Design review of a nanobody against fly acylphosphatase

The target is an acylphosphatase from the Schizophora group of flies, a small enzyme that hydrolyzes acyl phosphates. Its site is a mostly helical face together with the strands and loops alongside.

Target sequence: MSTILHCDFEVFGIVQGVSFRMFTEKQANKLGVRGWCMNTRDDTVKGEIQGPPEAFNQMKIWLEKTGSPTSRIDKAIFGQIKEIESFTFDNFSIRY

Starting nanobody (VHH) sequence: EVQVVESGGGLVQPGGSLRLSCAASGFTSSFRISIMAWYRQAPGNQHERVAIILDDGSAFYRDSVKGRFTISRDNAKNTGYLQMNSLKSEDTAVYYCATVLVSTDGYGSFKSYWGQGTQVTVSS

Structure prediction before any mutation:
Amino acid sequence: MSTILHCDFEVFGIVQGVSFRMFTEKQANKLGVRGWCMNTRDDTVKGEIQGPPEAFNQMKIWLEKTGSPTSRIDKAIFGQIKEIESFTFDNFSIRY
Amino acid sequence: EVQVVESGGGLVQPGGSLRLSCAASGFTSSFRISIMAWYRQAPGNQHERVAIILDDGSAFYRDSVKGRFTISRDNAKNTGYLQMNSLKSEDTAVYYCATVLVSTDGYGSFKSYWGQGTQVTVSS
Repeated sequence: MSTILHCDFEVFGIVQGVSFRMFTEKQANKLGVRGWCMNTRDDTVKGEIQGPPEAFNQMKIWLEKTGSPTSRIDKAIFGQIKEIESFTFDNFSIRY
Repeated sequence: EVQVVESGGGLVQPGGSLRLSCAASGFTSSFRISIMAWYRQAPGNQHERVAIILDDGSAFYRDSVKGRFTISRDNAKNTGYLQMNSLKSEDTAVYYCATVLVSTDGYGSFKSYWGQGTQVTVSS
């Protein structure tokens, strides 16, 4: 039985208009993380991430510390991390 | 050179307790431990994950040890612990600590390091 971790997230700062969602998708694909991200009306980016613990935690760190090259991350908020039995998303997608 | 060293194993009677420790060293402050996990292997079996703890303290357990085992970590000491209570003969195995290191800036890949293992024997 493989462990898949899941949480939602919201990232605050200068994260819209800086290709943040595109780079989030690229990083998720590199790590094998599935889920989605979207811009909000409050100038944040939110979404969900799922993956094996190693990839999940690396993706979480990227959202907290790195982001896209021109972004400024002021903070990232993550929901409760849950263990799930299998992926519920087929890929990582950008939502509009 | 990154090293992971387990300790705390031994011989104990059923119903007893042991506390395992896992100390990681040999890396610079540009890296940190993102995940610590305990695996075990009994003779003739594959490794199985017993417990895992993330850097935020979230912990997850194999069903057969829930309520009996508690994983914890001390990030300042780069050390993790597995408190094993109400031990059963089926818990007899070599216990391995695995650590996953990541760069603090989030751009680097992660890498796993394993200790040499510590024997836990539960026998009358």

Residues are numbered sequentially along each chain, not by an antibody scheme. The site centers on the target's helical stretch from Pro53 to Thr66, with Thr3, Leu5, Ile81 and Glu83 beside it and Gln27 and Lys30 on a neighboring helix. All structures and binding effects here are model predictions, so experiments might show something different.

1. The first step changes binder Phe110 to Lys in CDR3, where the ring rests against Glu54, Ala55 and Gln58 of the target helix. Here the edit sharply lowers predicted binding, and the starting design remains the running best. The variant has no reliable bound position from which to read contacts. A positive charge might seem to suit Glu54, but it probably cannot make up for the broad ring surface that is lost.

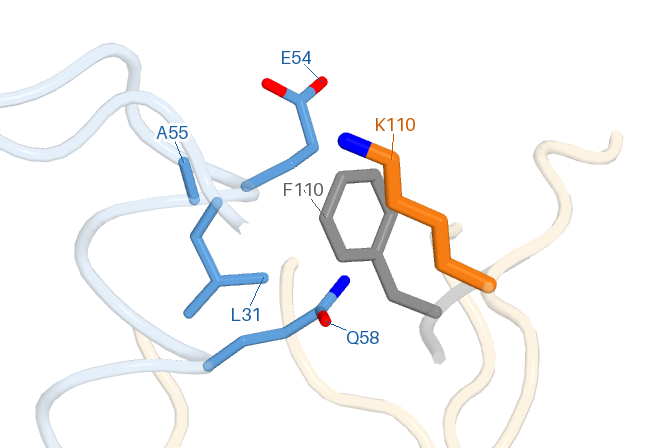
Binder Phe110 to Lys beside target Leu31, Glu54, Ala55 and Gln58, with the old side chain gray, the new one orange and target residues blue. Dashes in these pictures mark polar contacts in a single prediction; the text follows the consensus of the predictions, so the two can differ.

2. This step changes Asp105 to Arg in CDR3, where the aspartate makes a backbone hydrogen bond to target Thr66. The variant's affinity is estimated to be higher than that of the running best, and the edit is carried forward. Arg105 keeps that bond, while binder Arg49 and Val102 lose their packing against target Thr3 and Ile61, respectively. These contacts do not explain the gain, though a bond made through the backbone can readily survive a reversal of side-chain charge.

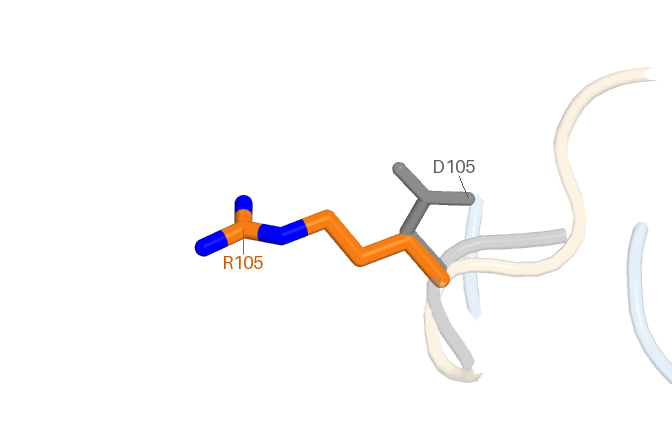
Binder Asp105 to Arg, with no target residue near enough to be drawn.

3. The edit is Ile35 to Tyr in CDR1, at a side chain nestled against target Pro53, Glu54 and Asn57. With it, the binder is expected to bind far less tightly, so Ile35 stays. No convincing complex emerges. The likely reason is that a space suited to a compact, branched side chain cannot take a long, rigid ring.

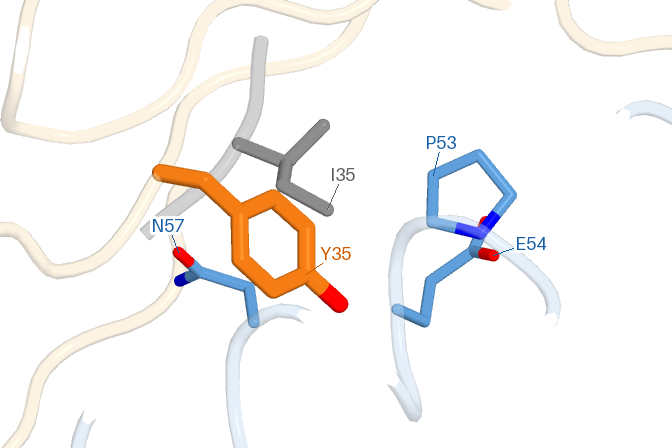
Binder Ile35 to Tyr beside target Pro53, Glu54 and Asn57.

4. Two edits come together, Arg32 to Leu in CDR1 and Phe60 to Asp in CDR2. The arginine lies against target Ile61, and the phenylalanine against target Leu5, Ile81 and Glu83. The predicted effect on binding is strongly unfavorable, and neither edit is kept. The binder can no longer be placed with confidence. Putting a carboxylate beside two hydrophobic residues and a glutamate is a plausible cause, but this step cannot divide the blame between the edits.

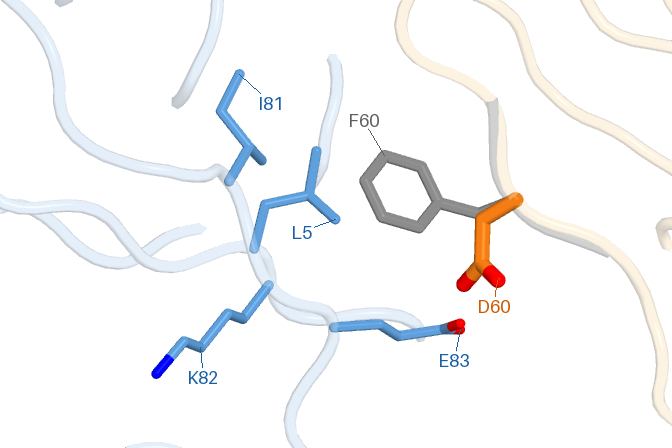
Binder Phe60 to Asp, laid onto the earlier design's pose, beside target Leu5, Ile81, Lys82 and Glu83.

5. This step changes Phe110 to Ile in CDR3, where the ring in the running best presses on target Glu54. Following the edit, the modelled complex is less stable, and the running best is unchanged. Ile110 touches target Glu54 and Gln58, so the position stays engaged. Isoleucine probably preserves some of the nonpolar packing that lysine could not, while fitting the helix less well than a flat ring.

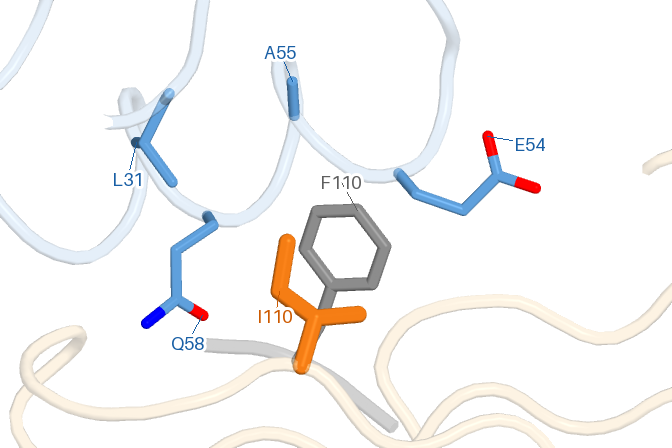
Binder Phe110 to Ile beside target Leu31, Glu54, Ala55 and Gln58.

6. The edit is Phe60 to His in CDR2, replacing the ring that covers target Leu5, Ile81 and Glu83. Here the change greatly lowers computed binding, and Phe60 is retained. The variant settles into no dependable pose. Histidine is also aromatic but is smaller and more polar, which suggests that this patch needs hydrophobic surface and that ring shape alone is insufficient.

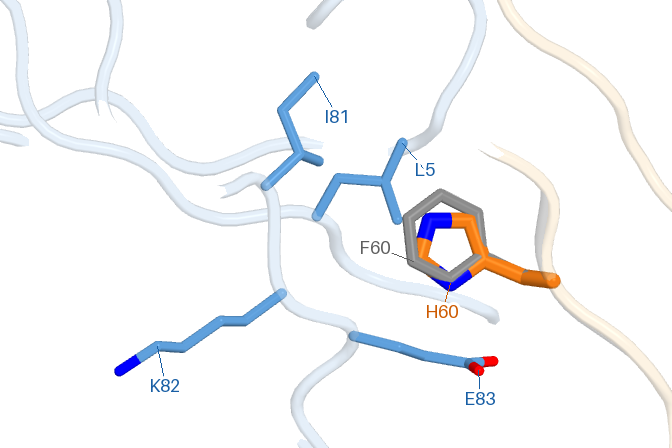
Binder Phe60 to His, laid onto the earlier design's pose, beside target Leu5, Ile81, Lys82 and Glu83.

7. This step changes Ser58 to Met in CDR2, where the serine only grazes target Ile81. The variant's affinity is estimated to be far below that of the running best, and the edit is dropped. Its position on the target is uncertain. So faint a contact hardly explains the loss, although a long nonpolar side chain may crowd this edge or disturb the CDR2 turn.

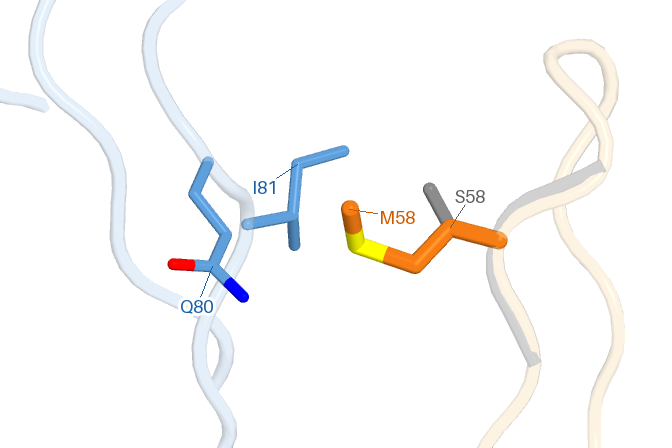
Binder Ser58 to Met, laid onto the earlier design's pose, beside target Gln80 and Ile81.

8. The edit is Phe110 to Tyr, at the CDR3 ring that leans on target Glu54. With it, the binder is expected to bind more tightly, and the variant becomes the running best. Tyr110 lies across target Glu54, Ala55 and Gln58. Together with the lysine and isoleucine results, this points to a preference for an aromatic ring. The hydroxyl may suit the partly polar surroundings, though no hydrogen bond from it appears.

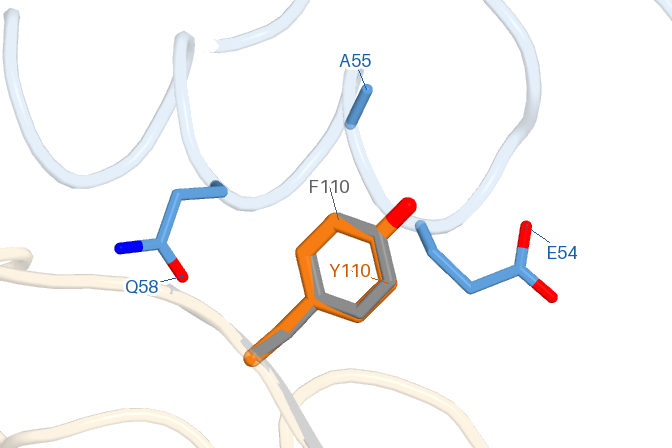
Binder Phe110 to Tyr beside target Glu54, Ala55 and Gln58.

9. This step pairs Phe60 to Glu in CDR2 with Tyr110 to Lys in CDR3. The first ring contacts target Leu5, Ile81, Lys82 and Glu83, and the second contacts target Glu54, Ala55 and Gln58. The computed call on binding is strongly unfavorable, and both rings stay. No trustworthy bound arrangement is found. The edits cannot be separated here, but the result agrees with the earlier losses from lysine at binder position 110 and a more polar residue at binder position 60.

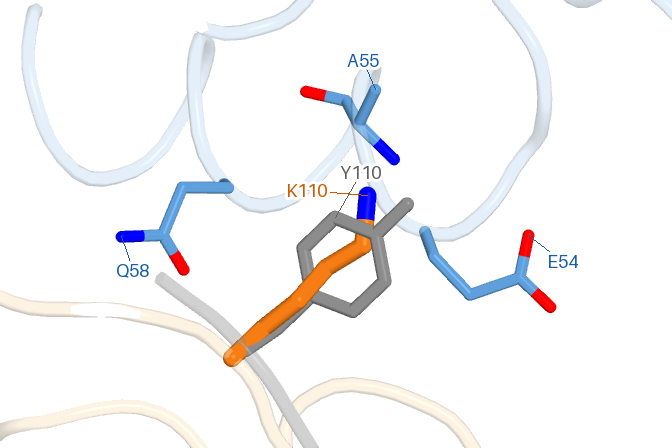
Binder Tyr110 to Lys, laid onto the earlier design's pose, beside target Glu54, Ala55 and Gln58.

10. The edit is Arg32 to Tyr in CDR1, where the arginine now just brushes target Ile61. Following it, the complex is predicted to be much less stable, and the edit is discarded. The pose is too uncertain to assign contacts. Since the arginine touches so little, the trouble may lie in fitting a wide, rigid ring where a flexible chain sat.

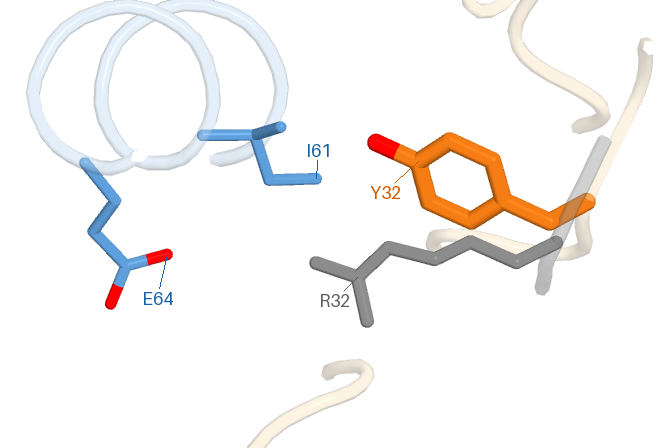
Binder Arg32 to Tyr beside target Ile61 and Glu64.

11. This step changes Ser112 to Lys near the end of CDR3, where the serine has no consistent contact with the target. Here the edit raises predicted binding and is carried forward. Lys112 forms a salt bridge with target Glu54, while binder Arg32 comes close to the like charge of target Lys65. The bridge probably accounts for the gain, because lysine reaches the carboxylate from a previously idle position and the ring at binder position 110 is not sacrificed.

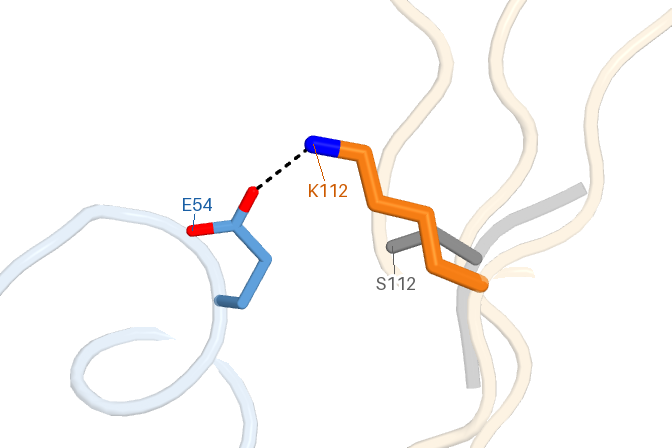
Binder Ser112 to Lys beside target Glu54.

12. The edits are Phe31 to Ile in CDR1 and Ile52 to Leu in CDR2. The phenylalanine makes no lasting target contact, and the isoleucine sits against target Pro53. The variant's affinity is estimated to exceed that of the running best, and both edits are kept. Ile31 likewise has no regular partner, and Leu52 still meets the proline. The unchanged contacts do not explain the gain, and neither edit can be credited alone.

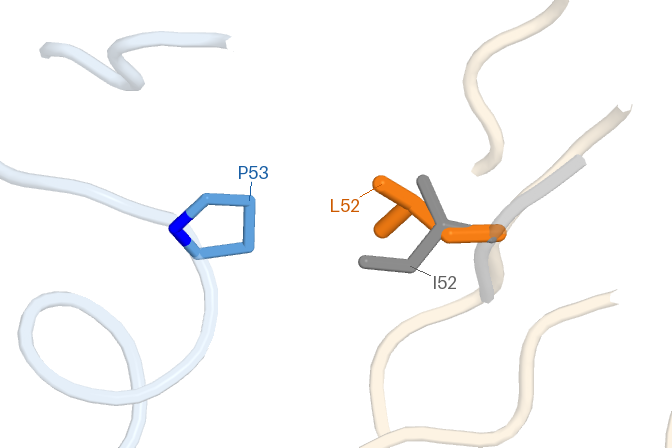
Binder Ile52 to Leu beside target Pro53.

13. This step changes Arg32 to Met in CDR1, where the arginine lightly touches target Ile61 and Lys65. With the edit, the binder is expected to bind more tightly, giving a new running best. Met32 packs against target Ile61, although binder Asp55 now lies near the like charge of target Glu64. Methionine probably helps by removing a positive charge near Lys65 and offering a nonpolar chain that can bend to fit where tyrosine cannot.

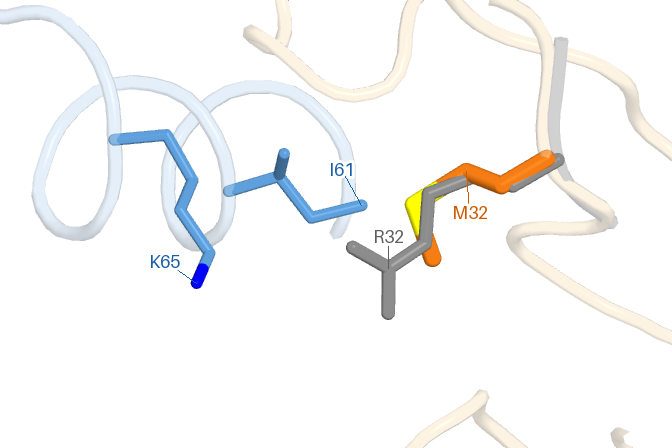
Binder Arg32 to Met beside target Ile61 and Lys65.

14. The edit is Val102 to Tyr in CDR3, where the valine rests on target Gln58. Its predicted effect on binding is strongly unfavorable, and Val102 stays. Tyr102 contacts target Gln58 and Ile61 and hydrogen bonds to Thr66, while binder Tyr110 and Lys112 gain packing against target Gln58 and Glu54, respectively. However, binder Leu54 leaves target Leu5, and binder Arg105 loses the packing and hydrogen bond it has by now made with target Lys65. The larger ring seems to shift the binder, gaining local contacts at the expense of the overall fit.

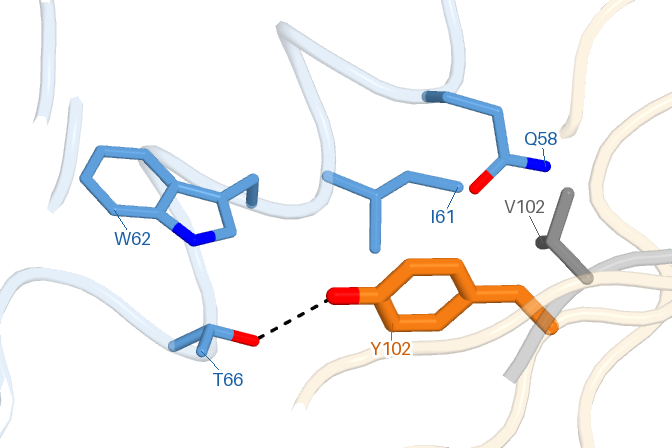
Binder Val102 to Tyr beside target Gln58, Ile61, Trp62 and Thr66.

15. This step changes Lys112 to Arg, at the CDR3 residue bridged to target Glu54. Following the edit, the modelled complex is about equally stable, and the running best keeps its lysine. Arg112 preserves the salt bridge and adds packing against Glu54, while binder Tyr110 loses a backbone hydrogen bond to target Gln58. The positive charge appears to matter more than which of the two residues carries it.

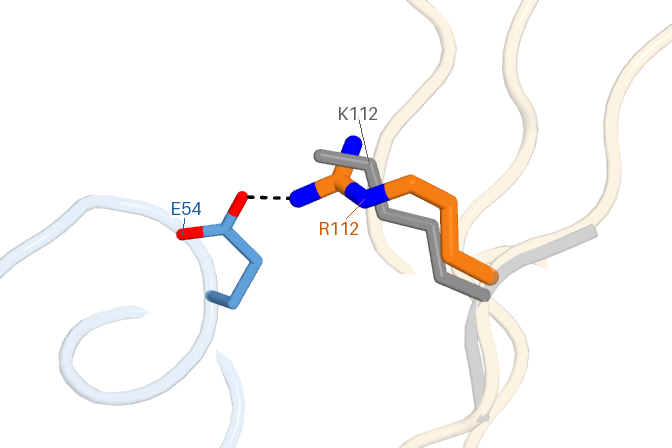
Binder Lys112 to Arg beside target Glu54.

16. The edit is Asp56 to Tyr in CDR2, where the aspartate forms a salt bridge with target Lys60. Here the change lowers predicted binding, and Asp56 is retained. Tyr56 instead lies against target Glu64 and hydrogen bonds to it, and binder Arg105 stops packing against target Lys65. The new neutral contact is probably worth less than the charge pair it replaces.

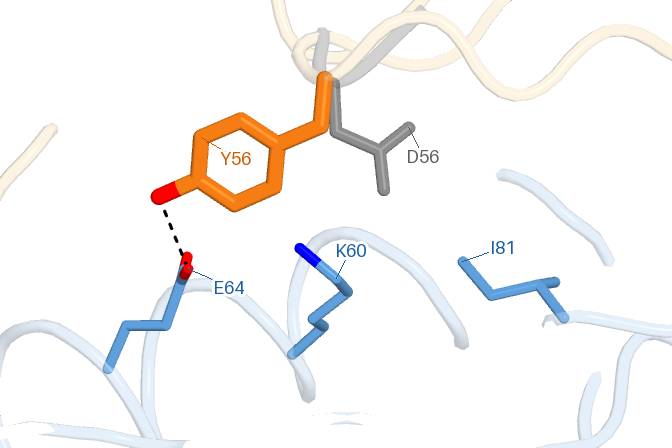
Binder Asp56 to Tyr beside target Lys60, Glu64 and Ile81.

17. This step changes Ser58 to Asn in CDR2, where the serine makes only glancing contact with target Ile81. The variant's affinity is estimated to be close to that of the running best, and the edit is not adopted. Asn58 sits more fully against Ile81, while binder Arg105 loses both its hydrogen bond and its packing with target Lys65. These changes may offset each other, and the position seems to tolerate a short polar residue much better than methionine.

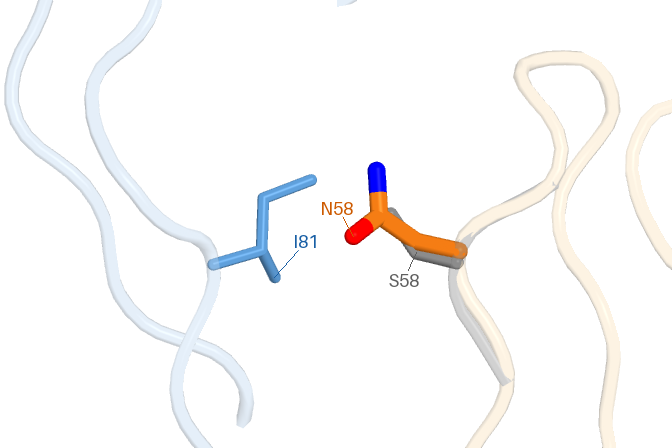
Binder Ser58 to Asn beside target Ile81.

The best design overall is the one reached in step 13. It carries Phe31 to Ile, Arg32 to Met, Ile52 to Leu, Asp105 to Arg, Phe110 to Tyr and Ser112 to Lys. It is predicted to bind far better than the starting nanobody, and its interface is modelled with confidence.

Final sequence: EVQVVESGGGLVQPGGSLRLSCAASGFTSSIMISIMAWYRQAPGNQHERVALILDDGSAFYRDSVKGRFTISRDNAKNTGYLQMNSLKSEDTAVYYCATVLVSTRGYGSYKKYWGQGTQVTVSS

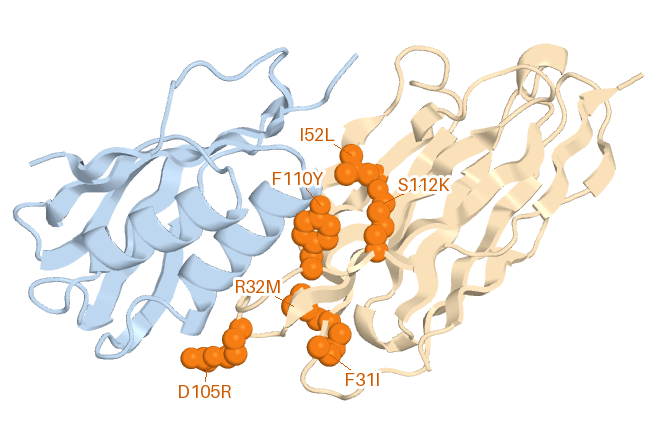
The whole final complex, with the target pale blue, the binder pale orange and side chains that differ from the start shown as orange spheres.

The predictions favor a binder that sets two aromatic rings on this target. Binder Phe60 covers target Leu5, Ile81 and Glu83, and every variant with a polar or acidic replacement there fares far worse. Binder position 110 lies against target Glu54, where tyrosine does best, followed by phenylalanine, isoleucine and lysine. Along the helix, the predictions favor nonpolar side chains without rings: binder Ile35 and Leu52 at target Pro53, Val102 at target Gln58, and a flexible Met32 at target Ile61.

Around this packing they favor matched charges, with lysine or arginine at binder position 112 for target Glu54 and aspartate at binder position 56 for target Lys60. Arginine is preferred to aspartate at binder position 105, where in the final complex it hydrogen bonds to the backbone of target Lys65 and keeps its bond to Thr66. Further hydrogen bonds join binder Ser34 and Asp55 to target Asn57, binder Gly106 and Gly108 to target Gln58, and framework Arg49 to target Thr3, although no edit tests those five binder residues.

The predictions disfavor tyrosine at binder positions 32, 35, 56 and 102, methionine at 58, and trading either of the two key rings for a charge. They favor adding a charged partner from an unused position while leaving the existing packing and salt bridge in place.